Biochemist: The target is inosine-5'-monophosphate dehydrogenase from Clostridia, possibly just one domain of it: MILARDIMTTDVVVVHPEDPVGDVVKLFLEKGITCAVVVDQKGKLQGIVTDGDIMAAIRQRRPVYVDLFNSVFVLEDTSDLNAKIKTLTSRPVKEIMTRKVITANEEATIAEVAGLMTDHRIKQVPITSQDRLVGLVRRHDIVQAVARNTP

The starting design is an 87-residue minibinder: SEEEEEREIEELRRRQKRVSNRFSEAKKKIRGREGEFKELRVRLNVLRILINSYYQNKRIPGRRRKYEEALREMEEVLEEFIREIER

Modelled complex:
């Protein structure tokens, strides 16, 4: 029985909840990646941040409420794109990240991990032990393990 | 100086590679017995991931110190792990 921990990589790109989004963008560019796992200082999984999360945060509108002569008016966010980007890059990643992450325990079988990939249409599954991130299984890791165990 | 800082970072990187390799070798010795050493093994896996993250962002204020601290912790936990598997 081949388990997730037998084939997982520990070369996992992670960031931390308080990291500025600007640093995450730089990391994505440097590594050529579009997502990273978010963990706290003890390695407990907090979420996942993607380039999609970043794009959604750029487009977020922030209404302004103005009180004039006992009437309340709602003004649209009129800040330009450059100002929105500057503000976004200083925000902590925890404000934009996706909190629900599909994961598997380190004792899960590779069949169970593959099932998660197909059921949820994902290409990689973070591997945990008691909510702490211990590794990552990618589709390639499963294919490679199958190949190594083929007579 | 900038040159001195680069030498110090490179030495920490060498230590990181050494401890990571030793952990990998120690894991081979416990094949089939991974459950017996779960706490130390998991802690070492977590530290390896965190250390790599801190190295990636070593220029961020406070991150270099976390890199050094996590590396030192992994070295200590690894020695404990090795002692336990050799008992």
């Amino acid at each position: 029985m081949i388990l997730a921990r037998d084939i997982m990589t520990t070369d996992v790109v992670v960031v931390h909840p308080e990291d500025p989004v600007g640093d995450v963008v730089k990391l994505f560019l440097e590594k050529g990646i579009t997502c990273a796992v978010v963990v706290d200082q003890k390695g407990k999984l907090q979420g996942i941040v993607t380039d999609g999360d970043i794009m959604a945060a750029i487009r977020q509108r922030r209404p302004v409420y103005v009180d004039l002569f006992n009437s309340v008016f709602v003004l649209e966010d009129t800040s330009d794109l450059n100002a929105k980007i500057k503000t976004l890059t200083s925000r902590p990643v925890k404000e934009i990240m996706t909190r629900k992450v599909i994961t598997a325990n380190e004792e899960a079988t590779i069949a169970e991990v593959a099932g998660l990939m197909t059921d949820h249409r994902i290409k990689q599954v973070p591997i945990t032990s008691q909510d702490r991130l211990v590794g990552l299984v990618r589709r390639h890791d499963i294919v490679q393990a199958v190949a190594r165990n083929t007579p | 100086s900038e040159e001195e800082e680069e030498r110090e970072i490179e030495e920490l990187r060498r230590r990181q590679k050494r401890v990571s390799n030793r952990f990998s070798e120690a894991k081979k010795k416990i094949r089939g017995r991974e459950g017996e050493f779960k706490e130390l093994r998991v802690r070492l896996n977590v530290l390896r991931i965190l250390i790599n993250s801190y190295y990636q962002n070593k220029r961020i204020p406070g991150r270099r110190r976390k890199y050094e601290e996590a590396l030192r912790e992994m070295e200590e936990v690894l020695e404990e792990f090795i002692r336990e598997i050799e008992r």

How does it sit?

Structural biologist: All the structures and binding outcomes here are computed, not measured. The binder lays its second helix across the target's strands and loops. Its V42, N45, V46 and I49 rest against target S129, R132, L133, V134 and V14. Around them, its R48, S53 and Y54 make hydrogen bonds, and its R41 and R63 form salt bridges. This design is our first baseline.

Biochemist: What happens with R48Q, Y54V and R63D?

Structural biologist: That mutant scores far below the baseline and has no reliable pose. Binder R48 and Y54 normally hydrogen-bond to target T10 and Q41, while R63 pairs with target D19. Shorter side chains may not reach, and aspartate could repel D19.

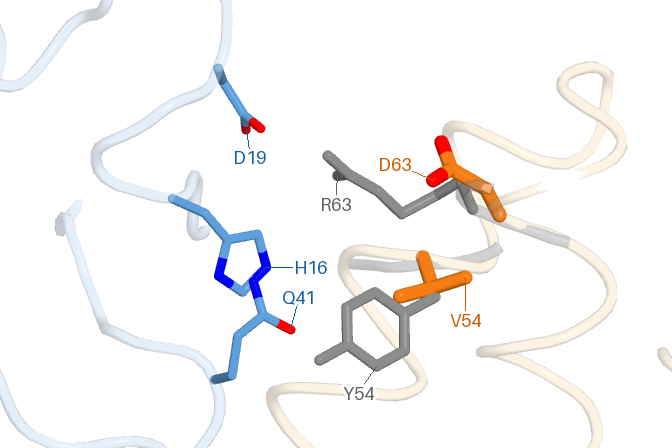
Y54V and R63D on the baseline pose, with old side chains gray, new ones orange, and target H16, D19 and Q41 blue. These views use one predicted model apiece and draw its polar contacts as dashes; the text goes by what most predictions agree on, which may be fewer bonds.

Biochemist: What about N45D with I60A?

Structural biologist: The predicted effect is strongly negative, leaving the binder's placement uncertain. Its N45 lies against target V134, whereas its loop residue I60 only grazes target D23. Putting a charge beside valine may be costly, though the changes aren't separated.

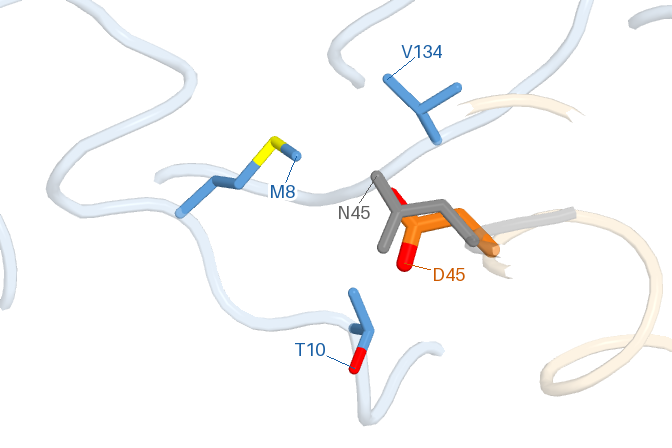
N45D on the baseline pose, with target M8, T10 and V134.

Biochemist: And V42N, V46S and K66R?

Structural biologist: This scores below the baseline. Binder N42 gains hydrogen bonds to target E106 and S129, and S46 gains one to the target's L133 backbone. Binder position 66 stays peripheral, and R63 loses its salt bridge. The new bonds may not repay the cost of stripping water from polar groups where valines sat.

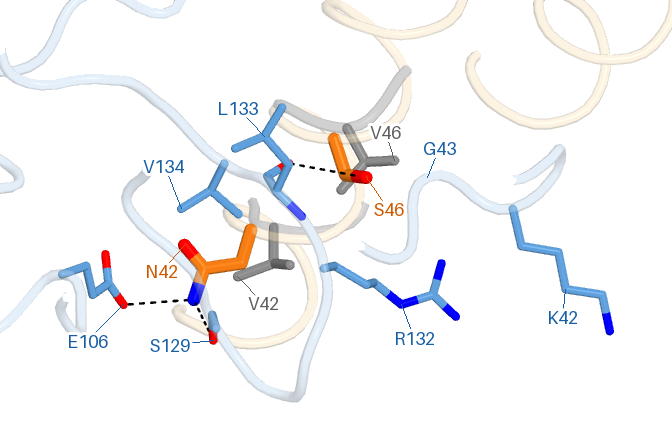
V46S and V42N, with target E106, S129, R132 and L133.

Biochemist: How do S53Y, Q56E and R63I fare?

Structural biologist: They score far below the baseline, with no dependable pose. The binder's small S53 hydrogen-bonds to target H16 and the V14 backbone, where tyrosine may be too bulky. Isoleucine also cannot keep the salt bridge to target D19.

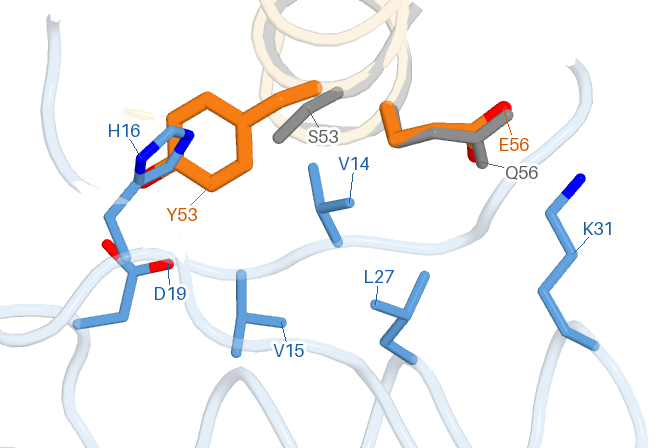
S53Y and Q56E on the baseline pose, with target V14, H16, L27 and K31.

Biochemist: What do Q56F and R63Q do?

Structural biologist: Their predicted effect is negative. Phenylalanine settles against target L27 and K31, which glutamine only brushed. However, binder position 63 lets go of target D19, and binder S53 loses its bond to the target backbone. Those losses may outweigh the added packing.

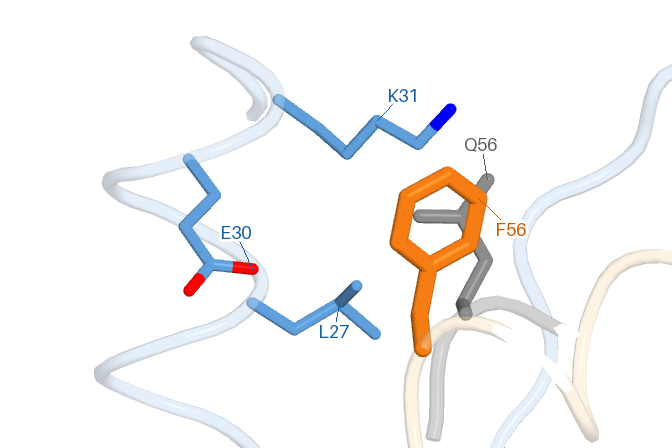
Q56F, with target L27, E30 and K31.

Biochemist: How about V42Q, N45Q and R65E?

Structural biologist: The mutant scores far below the baseline and cannot be placed confidently. Binder V42 and N45 fit against target S129 and V134, so longer glutamines might crowd those strands. Binder R65, on the third helix, has no stable contact to lose.

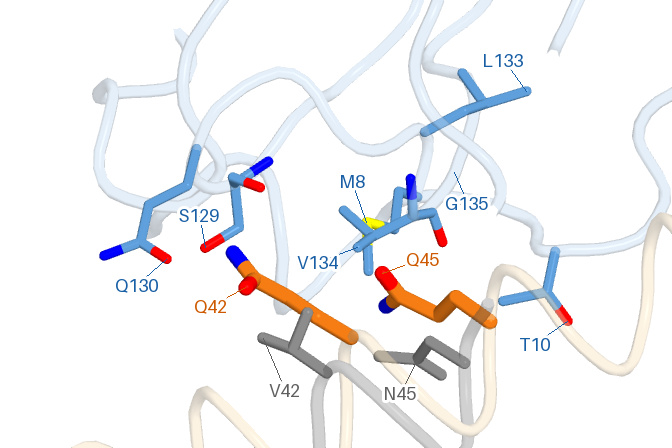
N45Q and V42Q on the baseline pose, with target T10, S129 and V134.

Biochemist: And E11R with E34S?

Structural biologist: The predicted effect is positive, and this becomes the baseline. Binder E34 sat near the similarly charged target D6; serine removes that charge and hydrogen-bonds to target R5. The binder's loop residue R59 also comes against target D23 and K26, although its S53 loses both hydrogen bonds. Relieving repulsion is a plausible explanation, but binder R11, on the first helix, could contribute without steady contact.

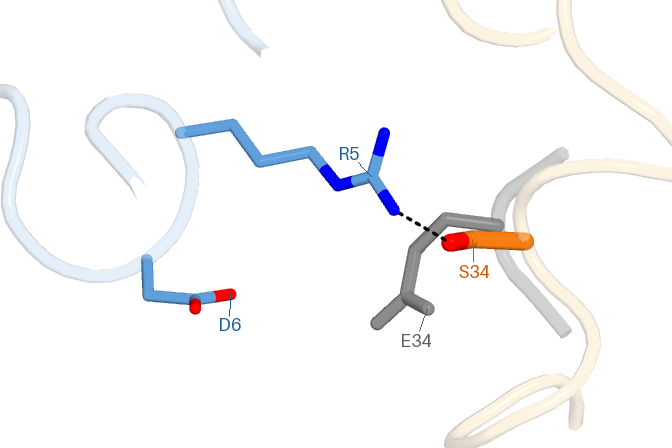
E34S, with target R5 and D6.

Biochemist: What comes of N45M and Q56E?

Structural biologist: They score below the new baseline, and the binder docks differently. Its position 45 moves from target V134 to I85, and position 56 from target K31 to L29. Methionine may prefer another hydrophobic patch, but the shift obscures each change's role.

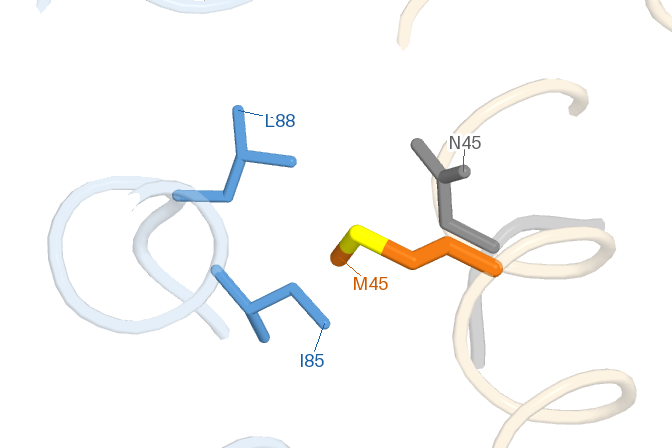
N45M, with the old binder laid onto the new pose, and target I85 and L88.

Biochemist: What about K38E, V46I and I49M?

Structural biologist: Here the predicted effect is large and negative, again with a different pose. Binder position 38 trades a salt bridge with target E107 for one with target K26. Binder I46 and M49 leave the strands for a surface including target V25, I58 and D51. Even swaps between hydrophobic residues may upset the fit, though the charge reversal could matter too.

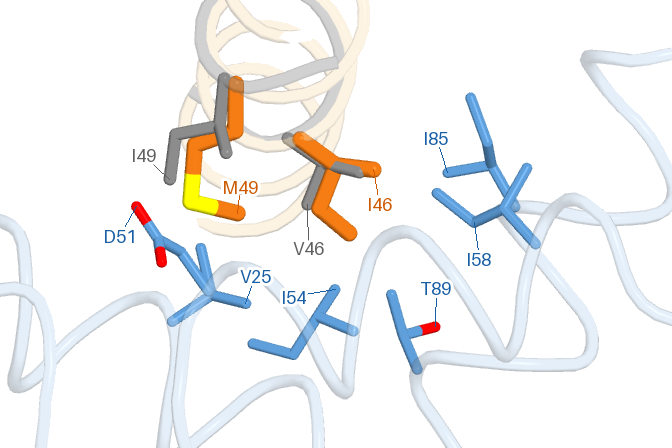
I49M and V46I, with the old binder laid onto the new pose, and target V25, D51, I58 and I85.

Biochemist: How do R48Q, S53L and Y54F compare?

Structural biologist: That combination scores below the baseline. The binder relocates, with its L53 against target F28, L29 and G32, and its contacts from positions 48 and 54 to target T10 and Q41 gone. Phenylalanine lacks tyrosine's hydrogen-bonding hydroxyl, and the greasier face may favor another site.

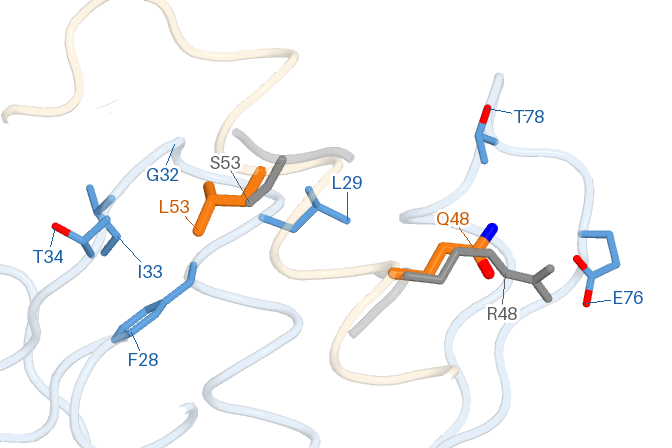
S53L and R48Q, with the old binder laid onto the new pose, and target F28, L29, G32 and T78.

Biochemist: And L50R with R59E?

Structural biologist: The predicted effect is negative. Binder R59 forms a salt bridge with target E30, whereas glutamate there faces like charges on target D23 and E30, which probably repel it. Binder position 50 also stops resting on target G43, and Y54 loses its hydrogen bond to target Q41.

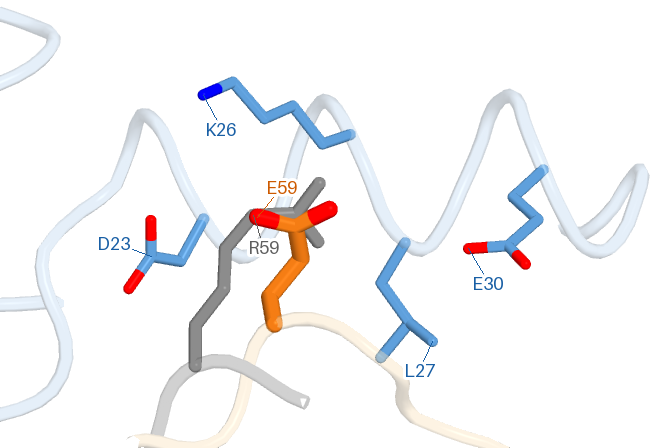
R59E, with target D23, K26, L27 and E30.

Biochemist: What happens with R48M and L50V?

Structural biologist: The pair scores far below the baseline. Methionine still leans on target T10, while valine loses leucine's contact with target G43. These modest differences don't readily explain so large a drop.

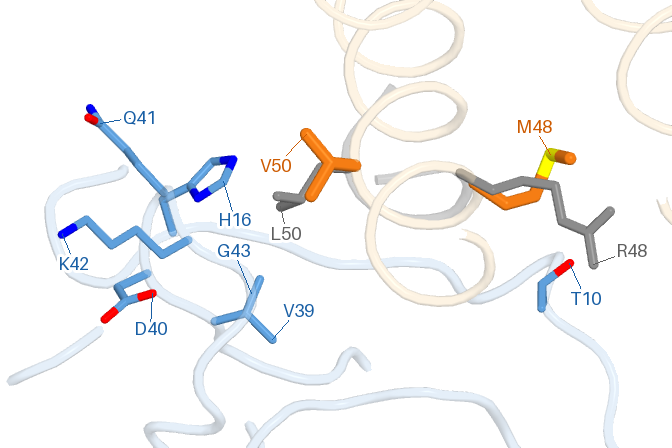
L50V and R48M, with target T10, Q41 and G43.

Biochemist: How about S34A, V42Q and K66N?

Structural biologist: The predicted effect is strongly negative, and no convincing pose emerges. Alanine cannot keep serine's hydrogen bond to target R5, and glutamine may fit poorly against target S129 and V134. Binder K66 only skims target Q41. Both mutants containing V42Q lose their pose, which is suggestive without isolating it.

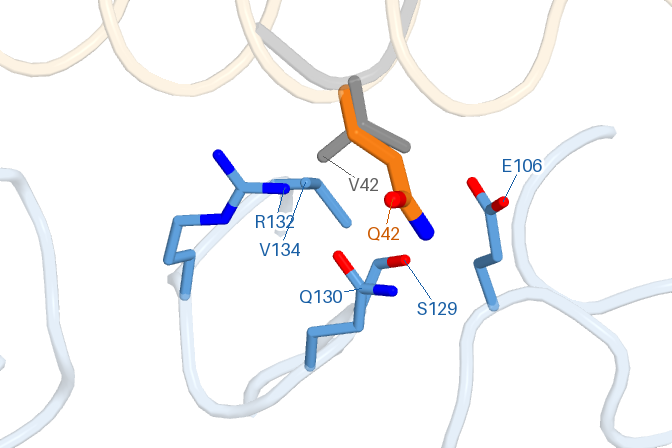
V42Q on the baseline pose, with target E106, S129 and V134.

Biochemist: What do I49V and N57H do?

Structural biologist: They score far below the baseline, without a trustworthy placement. Binder I49 nestles among target T10, V14, L133 and V134, while its loop residue N57 hardly reaches the target. Valine, one carbon smaller, may underfill that hydrophobic patch.

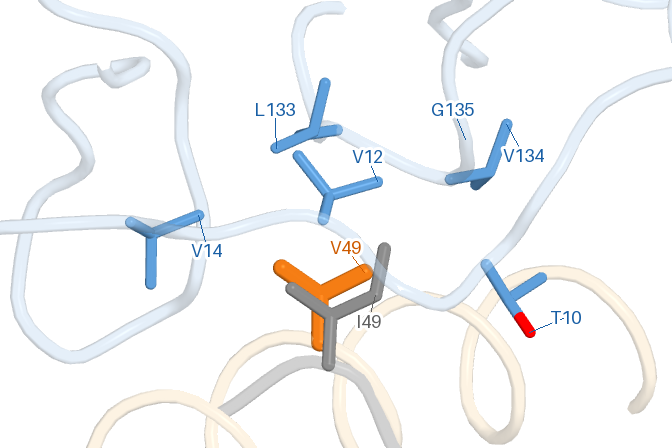
I49V on the baseline pose, with target T10, V14, L133 and V134.

Biochemist: And S34E, E39D and L50Q?

Structural biologist: This mutant scores above the baseline and replaces it. Restored binder E34 now forms a salt bridge with target R5, though target D6 remains close. Binder D39 hydrogen-bonds to target Q130, where the longer glutamate had no lasting contact. Binder Q50 gives up target G43 and merely brushes target Q41.

Elsewhere, binder N52 and Q56 gain hydrogen bonds to target D11, while binder K38 and Y54 lose their bonds to target E107 and Q41. The new polar network may outweigh the losses, but no single change can take the credit.

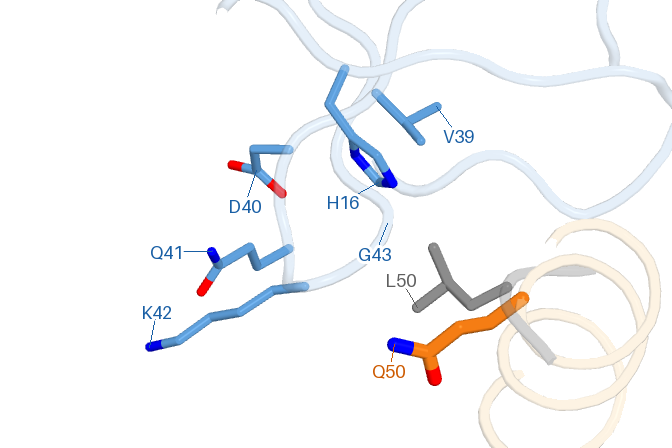
L50Q, with target H16, Q41 and G43.

Biochemist: What about K38L, R41F and I49T?

Structural biologist: Their predicted effect is large and negative, with the pose unresolved. Phenylalanine cannot replace binder R41's salt bridge to target E106, and threonine would put a smaller, polar group against target V14, L133 and V134. Binder K38 has only glancing contacts in this baseline.

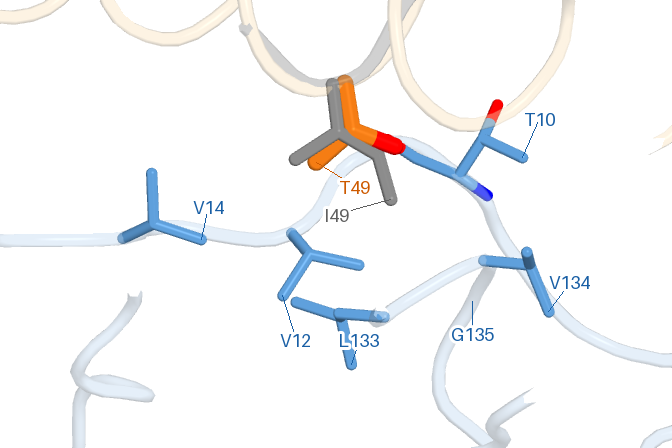
I49T on the baseline pose, with target T10, V14, L133 and V134.

Biochemist: How do N45G and K58N fare?

Structural biologist: They score far below the baseline. Glycine loses asparagine's contact with target V134, and binder R48 and I49 each lose an interaction with target T10. Binder K58 only grazed target E30. Glycine probably leaves a gap and may loosen the helix.

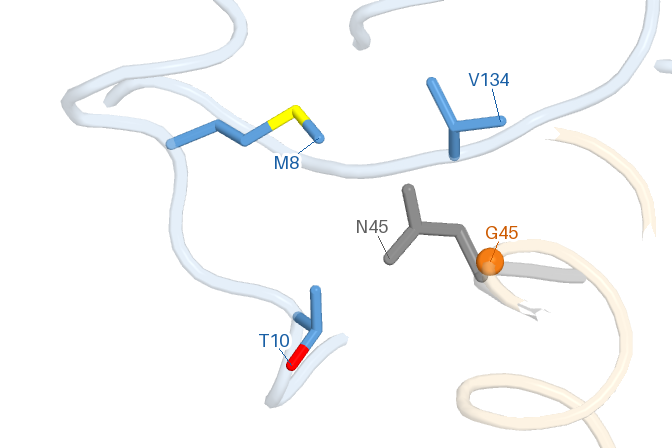
N45G, with target M8, T10 and V134.

Biochemist: Which design comes out best overall?

Structural biologist: The one carrying E11R, E39D and L50Q, with position 34 back at glutamate. It scores far above the start, and its predicted interface is confident: SEEEEEREIERLRRRQKRVSNRFSEAKKKIRGREGEFKDLRVRLNVLRIQINSYYQNKRIPGRRRKYEEALREMEEVLEEFIREIER

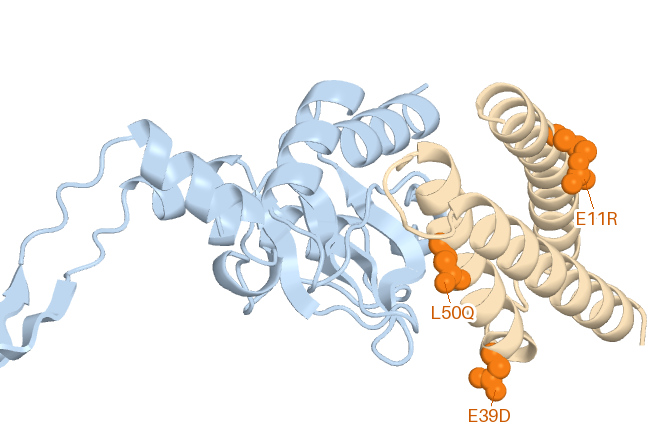
The final complex, with the target pale blue, the binder pale orange, and side chains that differ from the start as orange spheres.

Biochemist: So what does this target want from a binder?

Structural biologist: The predictions favor a helix fitted closely to the target's strands. At its center, binder I49 covers target V14, L133 and V134, with neutral N45 and compact V42 and V46 alongside. Every mutant altering one of these binder positions scores lower, though always with accompanying changes.

Around that center, they favor matched polar partners: binder E34 with target R5, R41 with target E106, and R59 with target E30 for salt bridges. Hydrogen bonds link binder D39 to target Q130, R48 to target T10, and N52 and Q56 to target D11. Binder position 34 also accommodates serine, and position 50 accepts leucine or glutamine, while mutants with arginine or valine there score lower.

They argue against resizing binder I49 or N45, making its valines at 42 and 46 polar, replacing its R48, or putting acidic side chains opposite target D19, D23 and E30. Extra contacts alone do not ensure stronger predicted binding, especially when established ones are given up to make them.